On glutamate racemase, the nanobody covered a patch made mostly of helices, where an exposed tryptophan and a few aliphatic side chains lay among acidic residues. All structures here were predicted, and the binding verdicts were computed from them, not measured.

Target: MDNRPIGLLDSGVGGLTVARELLRQLPNEEIVYIGDTRRAPYGPRSREQIIAFTWDMVNFLLSKNVKMIVMACNTATAMALEIVKEELDIPVIGVILPGASSAIQKTKTNKIGVIATQASIRSDEYHKTIARKSSAIEVLSLACPKFVSIVESNEMESEIAKRVVSESLAPLVGKIDTLILGCTHYPLLRPLIQETMGKEVRLIDSGAEAVRDISVLLNYFEINAHERKEFQHCFYTTAGVNSFREIAEKWLNIGHLHIEHAEIENFNKEK

Starting nanobody: QVQLQESGGGLVQPGGSLRLSCAASGTLENMFYAGWYRQAPGKERELVASITRKGTTNYAESVEGRFTISRDNVKNTLYLQMNSLKPEDTAMYYCRDIRRNSWGQGTQVTVSS

This is the structural model for those sequences.
Amino acid sequence: MDNRPIGLLDSGVGGLTVARELLRQLPNEEIVYIGDTRRAPYGPRSREQIIAFTWDMVNFLLSKNVKMIVMACNTATAMALEIVKEELDIPVIGVILPGASSAIQKTKTNKIGVIATQASIRSDEYHKTIARKSSAIEVLSLACPKFVSIVESNEMESEIAKRVVSESLAPLVGKIDTLILGCTHYPLLRPLIQETMGKEVRLIDSGAEAVRDISVLLNYFEINAHERKEFQHCFYTTAGVNSFREIAEKWLNIGHLHIEHAEIENFNKEK
Amino acid sequence: QVQLQESGGGLVQPGGSLRLSCAASGTLENMFYAGWYRQAPGKERELVASITRKGTTNYAESVEGRFTISRDNVKNTLYLQMNSLKPEDTAMYYCRDIRRNSWGQGTQVTVSS
Repeated sequence: MDNRPIGLLDSGVGGLTVARELLRQLPNEEIVYIGDTRRAPYGPRSREQIIAFTWDMVNFLLSKNVKMIVMACNTATAMALEIVKEELDIPVIGVILPGASSAIQKTKTNKIGVIATQASIRSDEYHKTIARKSSAIEVLSLACPKFVSIVESNEMESEIAKRVVSESLAPLVGKIDTLILGCTHYPLLRPLIQETMGKEVRLIDSGAEAVRDISVLLNYFEINAHERKEFQHCFYTTAGVNSFREIAEKWLNIGHLHIEHAEIENFNKEK
Repeated sequence: QVQLQESGGGLVQPGGSLRLSCAASGTLENMFYAGWYRQAPGKERELVASITRKGTTNYAESVEGRFTISRDNVKNTLYLQMNSLKPEDTAMYYCRDIRRNSWGQGTQVTVSS
């Protein structure tokens, strides 16, 4: 039993969808969340920048005495997970392997689609992970750079969003039976994605699958939190607290979240 | 408190070599995940090379094959061997212990054409 918090990191606000799943599935676990909103988005950044930025967030979480680190960011997982895992003595989990494993288990035609950011697609980590586990599966990867901005502008129900989603996903329609939502923002577009892909295409939320793996790891290492009445989740952002609060309280459907500004760059700050 | 001190910078001709060193002091523990960064005038600071405690390395594309990062855990020292230097490598070079979030003050490398 271990009441230390689980640390979540993300490039911005998208990791809140993973936080939401953790709060729902594991209500006894305390979380500490860091979103590097000042330097978002990570999608167009170089591998070297993403690794360096991810380490700033990891150092911050370690300063909070977390028992586990969750990379609630597909891009950070793709670029930095193995380096961070190798360095740390606590469990580190990302969102790619859980999503890929679920898709492999659930596909019936061996035709899996992956939608993600440009950086995540360039890394090829979803394809590599799937190929390592099964050579029979055909993977179709597609970068969807407009989806993050639709979600963050809160335009998910607009007619423009419906058209952008439909046009972006057209190359995959009729070609797959399983689609990995390879960015933590994308579950918020699930109704539009499902409508475009059709009822028969199974959508895989890589964040929700990661929380299932978190539960298994907590049990395996015997570090589950005790049931208790009082603990507080702490959310940190590197940009403005007010804008982060607006998004976080809406997406989590929780009022009065404990949110603080964090300074995680110790030498040279991004412009 | 960890203190980092770089040395080995200087002026070198194109095609030459330099070896940078970064000594860590103020603790008995070895550096953790560590690396070298550089900043040219008017440009953003960039990660050049990094190395884990177990010796796994990573390099920027612009230096891969020319630069080699290494560490000596007995001396608690980080090294950057820079070969086949180009004028584009001219920058202030900084050592960082990323886990401790500690930076050195930098050492200048100038490659004059």

Numbering runs sequentially along each chain, not by an antibody scheme. Every substitution was in the binder, and each variant was compared with the best design so far, the parent sequence.

## Variant 1: T52P, R53S, Y59L, R99T

In the binder's CDR2, Thr52 rested against target Glu86, Arg53 made a backbone hydrogen bond to Glu87, and Tyr59 grazed Glu48. Arg99 in CDR3 lay against target Leu62 and Leu88. When the substitutions were modeled, the complex was destabilized. No reliable pose emerged, though shortening both arginines may have removed useful surface and positive charge.

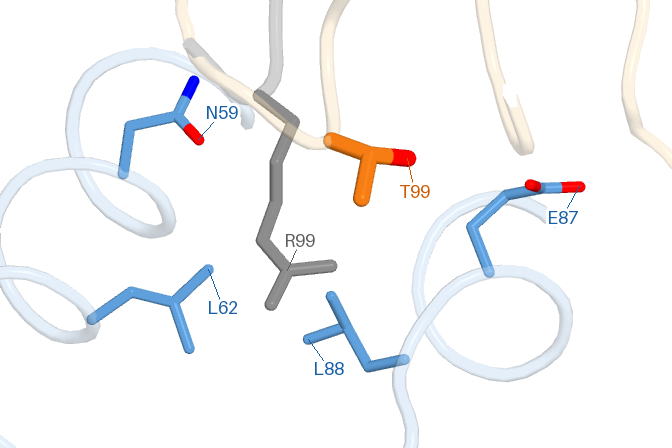
R99T near target Asn59, Leu62, Glu87 and Leu88, with the old side chain gray, the new one orange and the target blue. The close-ups each come from a single predicted structure, whose polar contacts are dashed; the discussion ignores those that don't recur across predictions.

## Variant 2: T52N, I98V

Binder Thr52 touched target Glu86, while Ile98 in CDR3 leaned on Trp55 and hydrogen-bonded to Asn59 through its backbone. Following these substitutions, predicted binding was reduced. The binder could not be placed with confidence. Valine, one carbon smaller, might cover the tryptophan less well, but T52N could equally have been responsible.

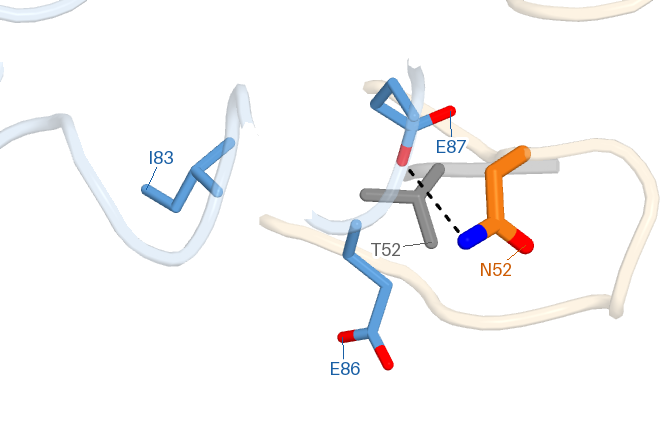
T52N beside target Ile83, Glu86 and Glu87.

## Variant 3: F32Y, Y33V

In CDR1, Phe32 only brushed target Glu87. Tyr33 nestled against target Trp55, Ile83 and Glu87, with a backbone hydrogen bond to the last. The way I see the prediction, this pair was a loss for binding. The pose was uncertain, and I suspect valine was too short to replace the ring at 33.

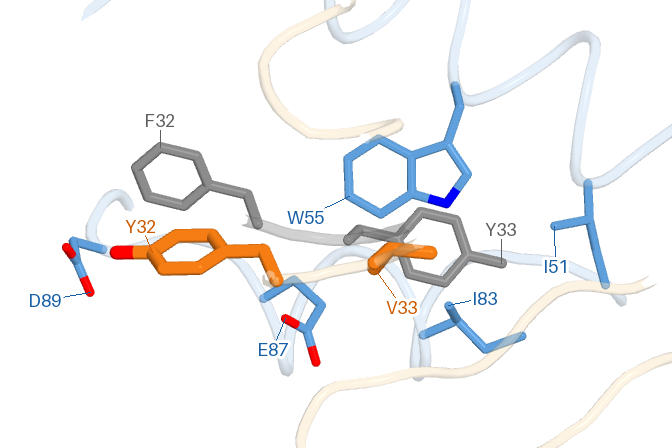
Y33V and F32Y with target Ile51, Trp55, Ile83, Glu87 and Asp89.

## Variant 4: F32H, T56K, R99K, N101D

Binder Phe32 skimmed target Glu87, and Thr56 in CDR2 hydrogen-bonded to Glu86. Arg99 met the target's two leucines, while Asn101 in CDR3 hydrogen-bonded to its Asn266. These substitutions left the binder's predicted hold looser than the parent's, with no dependable pose. Aspartate may have been unwelcome near an acidic surface, although its effect was not separated from the others.

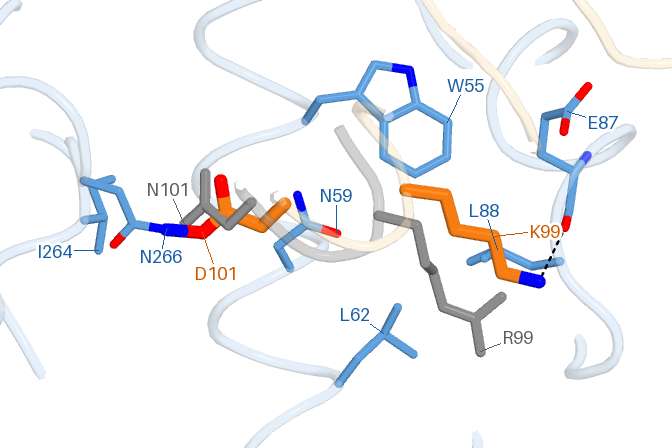
R99K and N101D with target Trp55, Asn59, Leu62, Glu87, Leu88, Ile264 and Asn266.

## Variant 5: Y33F, R53Y, N58L, R96Y

Binder Tyr33 sat against target Trp55 and Ile83, Arg53 against Glu87, and Asn58 in CDR2 just within reach of Arg47 and Ile51. Arg96 in CDR3 formed a salt bridge with target Asp56. The combination weakened predicted binding and gave no convincing pose. Tyrosine at 96 could not supply that salt bridge, which offers one plausible cause.

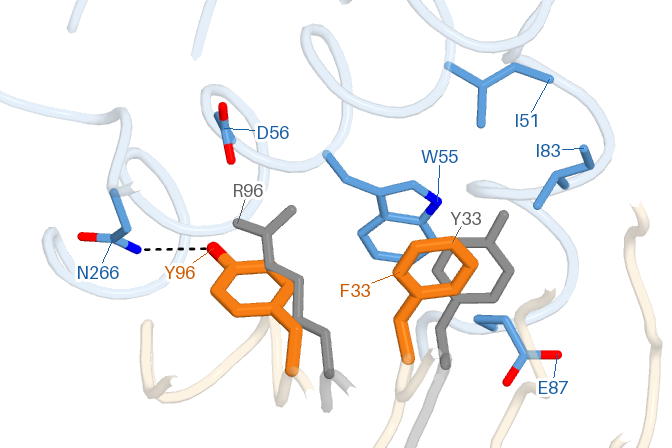
Y33F and R96Y with target Ile51, Trp55, Asp56, Ile83, Glu87 and Asn266.

## Variant 6: Y33M, T52K, R53N, T56N

All these binder positions contacted the target's Glu86–Glu87 pair, and Tyr33 also reached Trp55 and Ile83. Once the substitutions were modeled, the complex was less stable, and its arrangement remained unresolved. Flexible methionine may have been a poor stand-in for a flat ring, but CDR2 had also changed extensively.

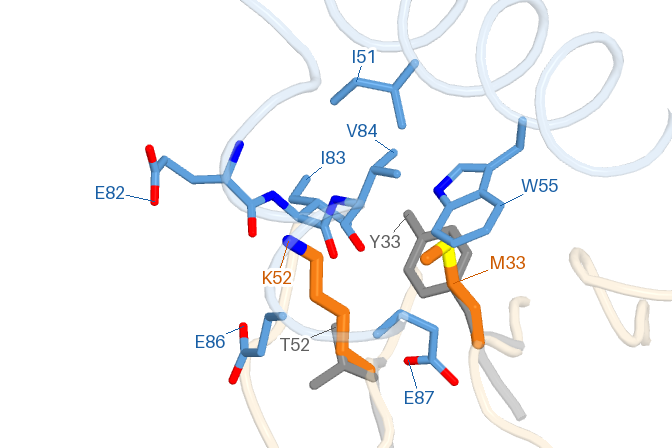
Y33M and T52K, laid onto the parent's pose, with target Ile51, Trp55, Glu82, Ile83, Val84, Glu86 and Glu87.

## Variant 7: I98F, R99K

Binder Ile98 lay against target Trp55, and its neighbor Arg99 against Leu62 and Leu88. Following these substitutions, predicted binding was greatly enhanced, and the variant became the parent sequence.

Phe98 kept both the Trp55 contact and the backbone hydrogen bond to target Asn59. Lys99 still touched Leu88 but traded Leu62 for Trp55. A broad ring and lysine's hydrocarbon stem probably covered the tryptophan more fully, though the credit belongs to the pair.

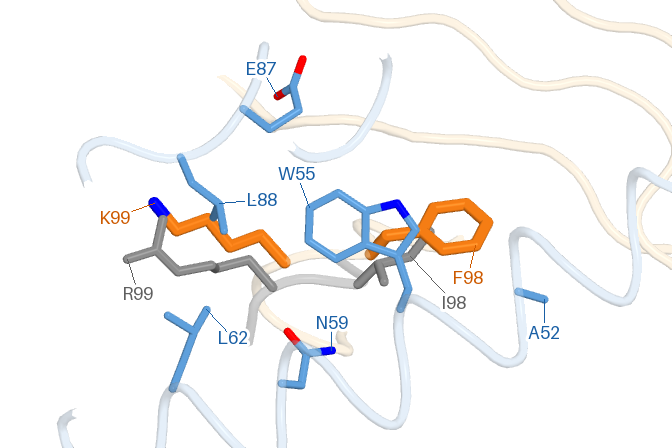
R99K and I98F with target Ala52, Trp55, Asn59, Leu62, Glu87 and Leu88.

## Variant 8: L28D, F32H

In CDR1, Leu28 had no consistent contact with the target, and Phe32 lightly touched its Glu87. As I read the model, these substitutions were a loss for binding. Asp28 stayed clear of the target and His32 still only grazed Glu87, so the contacts did not explain the decline.

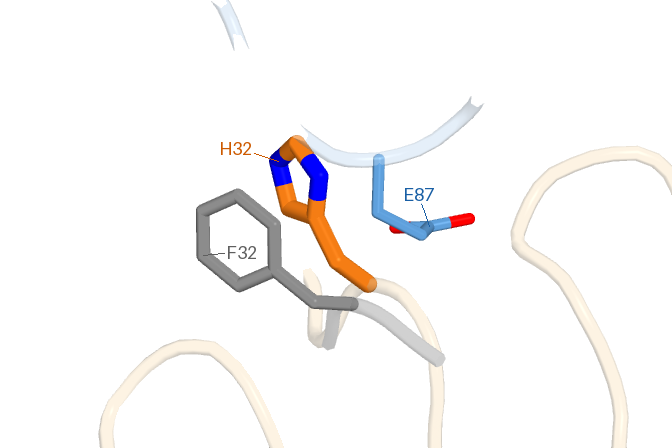
F32H next to target Glu87.

## Variant 9: N58D, N101G

In this parent, binder Asn58 hydrogen-bonded to target Arg47, and Asn101 brushed Asn59 and Asn266. The substitutions left the predicted hold far looser, without a trustworthy pose. Aspartate might seem a natural partner for arginine, but target Glu48 was also nearby and could have repelled it. Alternatively, glycine may have made CDR3 too flexible.

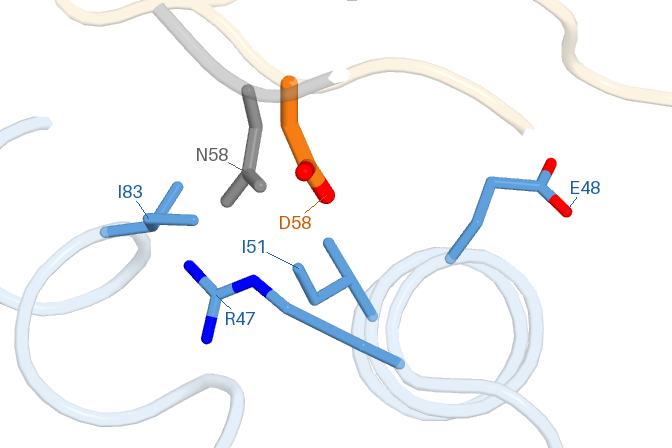
N58D with target Arg47, Glu48, Ile51 and Ile83.

## Variant 10: F32W, R100N

Binder Phe32 sat at the fringe of target Glu87, while Arg100 in CDR3 had no regular partner. This pair weakened predicted binding. Trp32 pressed more fully against Glu87 and Asn100 remained free, but binder Lys99 lost its contact with target Leu88. The gain in CDR1 may therefore have been outweighed by a shift in CDR3.

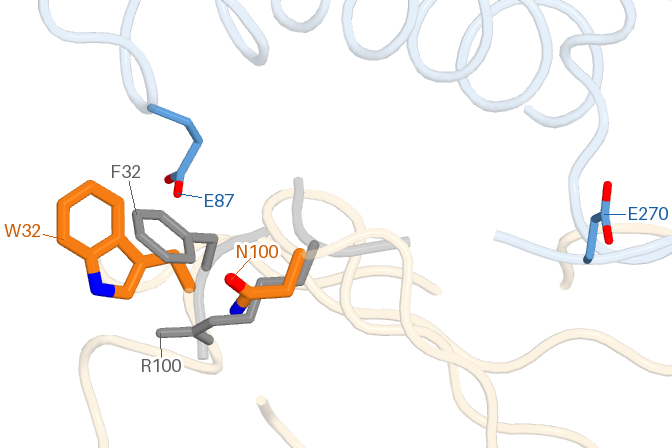
F32W and R100N with target Glu87 and Glu270.

## Variant 11: F32H, Y33F

Binder Phe32 made glancing contact with target Glu87, while Tyr33 now lay against Ile51 as well as Trp55, Ile83 and Glu87. When the substitutions were modeled, the complex was stabilized, and this variant became the parent sequence.

His32 settled against Glu87, and Phe33 kept the tyrosine's contacts, including the backbone hydrogen bond, although binder Asn58 lost its bond to target Arg47. Shedding a hydroxyl may have suited this largely nonpolar spot. Both substitutions had appeared in weaker variants, so their company seems to have mattered.

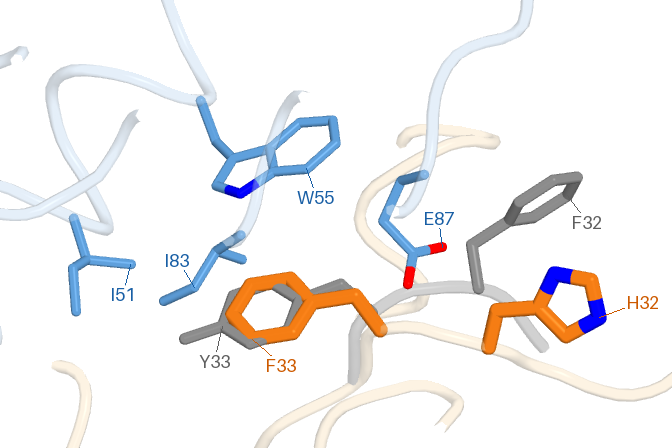
Y33F and F32H with target Ile51, Trp55, Ile83 and Glu87.

## Variant 12: E29A, K54E, T56K, R100L

Lys54 in the binder's CDR2 rested against target Glu86. Glu29 in CDR1, Thr56 and Arg100 had no persistent target contacts in this parent. Following the substitutions, predicted binding was enhanced, and all were carried into the next parent sequence.

Ala29 and Leu100 stayed off the target, while Glu54 sat near its Glu86 and Lys56 near its Arg47, both normally repulsive pairings. Elsewhere, however, binder Arg53 gained a salt bridge with target Glu87, and Arg96 a hydrogen bond to Asn59. The benefit may thus have come indirectly, through loops that seated those arginines better.

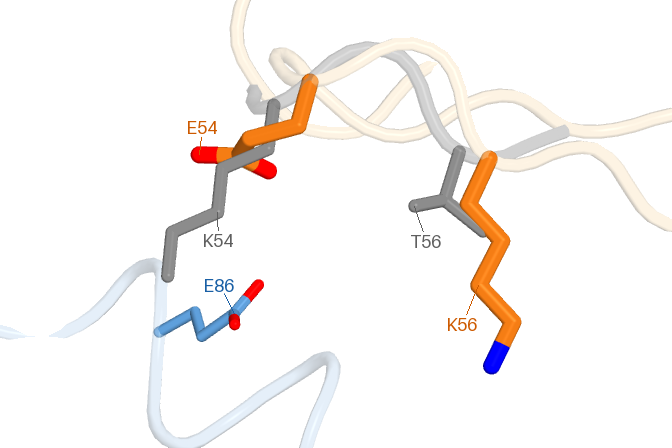
K54E and T56K with target Glu86.

## Variant 13: N58E, K99N

Binder Asn58 was again hydrogen-bonded to target Arg47, and Lys99 now lay along Glu87, hydrogen-bonding to its backbone. To my eye, the prediction showed a large loss for binding. No pose could be trusted. Asparagine probably lacked lysine's reach, and an acid at 58 had again accompanied a steep decline, though it was never tested alone.

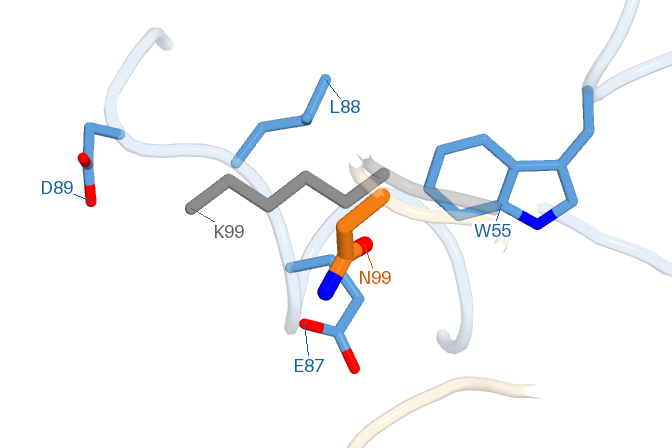
K99N, laid onto the parent's pose, with target Trp55, Glu87, Leu88 and Asp89.

## Variant 14: F33Y, R96M, K99Q, N101L

Binder Phe33 filled the spot among target Ile51, Trp55, Ile83 and Glu87. Arg96 engaged target Asp56 and Asn59, Lys99 held Glu87, and Asn101 touched Asn59. These substitutions left the modeled hold much looser, with the binder's placement uncertain. Since earlier parents had accommodated Tyr33, stripping positive charge and polar contacts from CDR3 seems the likelier cause.

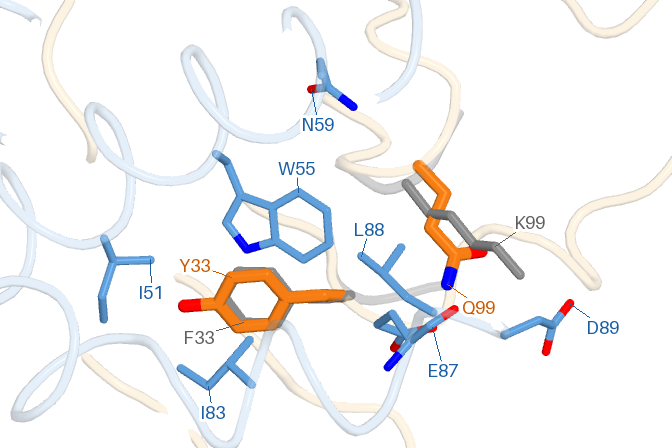
F33Y and K99Q, laid onto the parent's pose, with target Ile51, Trp55, Asn59, Ile83, Glu87, Leu88 and Asp89.

## Variant 15: R53S, R96E

Binder Arg53 formed a salt bridge with target Glu87 and a hydrogen bond to the backbone of Glu86, while Arg96 paired with Asp56. The substitutions sharply weakened predicted binding. The binder adopted a different pose, with Ser53 hydrogen-bonded to target Gln105 and Glu96 forming salt bridges with Arg132 and Lys133. Losing both arginines, and introducing an acid opposite Asp56, probably made the original site inhospitable.

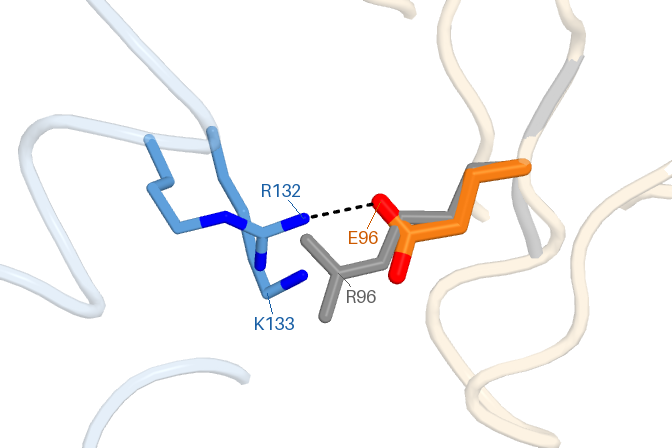
R96E with target Arg132 and Lys133, the old binder laid onto the new pose.

## What the target wants

Variant 12 was the best overall, with a confidently modeled interface and far better predicted binding than the start. It carried E29A, F32H, Y33F, K54E, T56K, I98F, R99K and R100L.

Final nanobody: QVQLQESGGGLVQPGGSLRLSCAASGTLANMHFAGWYRQAPGKERELVASITREGKTNYAESVEGRFTISRDNVKNTLYLQMNSLKPEDTAMYYCRDFKLNSWGQGTQVTVSS

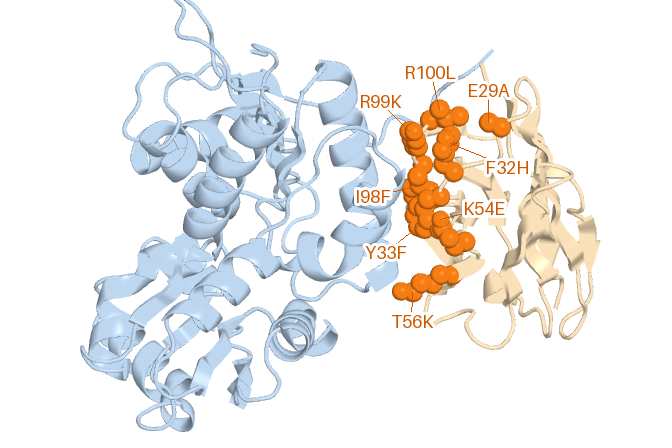
The final complex, with the target pale blue, the binder pale orange and side chains that differ from the start shown as orange spheres.

The predictions favored aromatic rings around target Trp55: phenylalanine at binder position 98, and another at 33 that also reached Ile51 and Ile83. Around that core they favored long, basic side chains, with Arg53 and Lys99 engaging target Glu87 and Arg96 engaging Asp56 and Asn59. Neutral Asn58 suited target Arg47. The unchanged framework contributed too, placing binder Tyr37 and Leu47 against target Ala52, Arg45, Tyr94 and Trp103 against Phe267, and Glu44 in a salt bridge with Arg38.

Because substitutions always came in groups, these preferences remain inferences. Like charges near binder positions 54 and 56 were tolerated. The predictions argued against losing the ring at 33, putting an acid at 58, or removing the positive charge at 53, 96 or 99.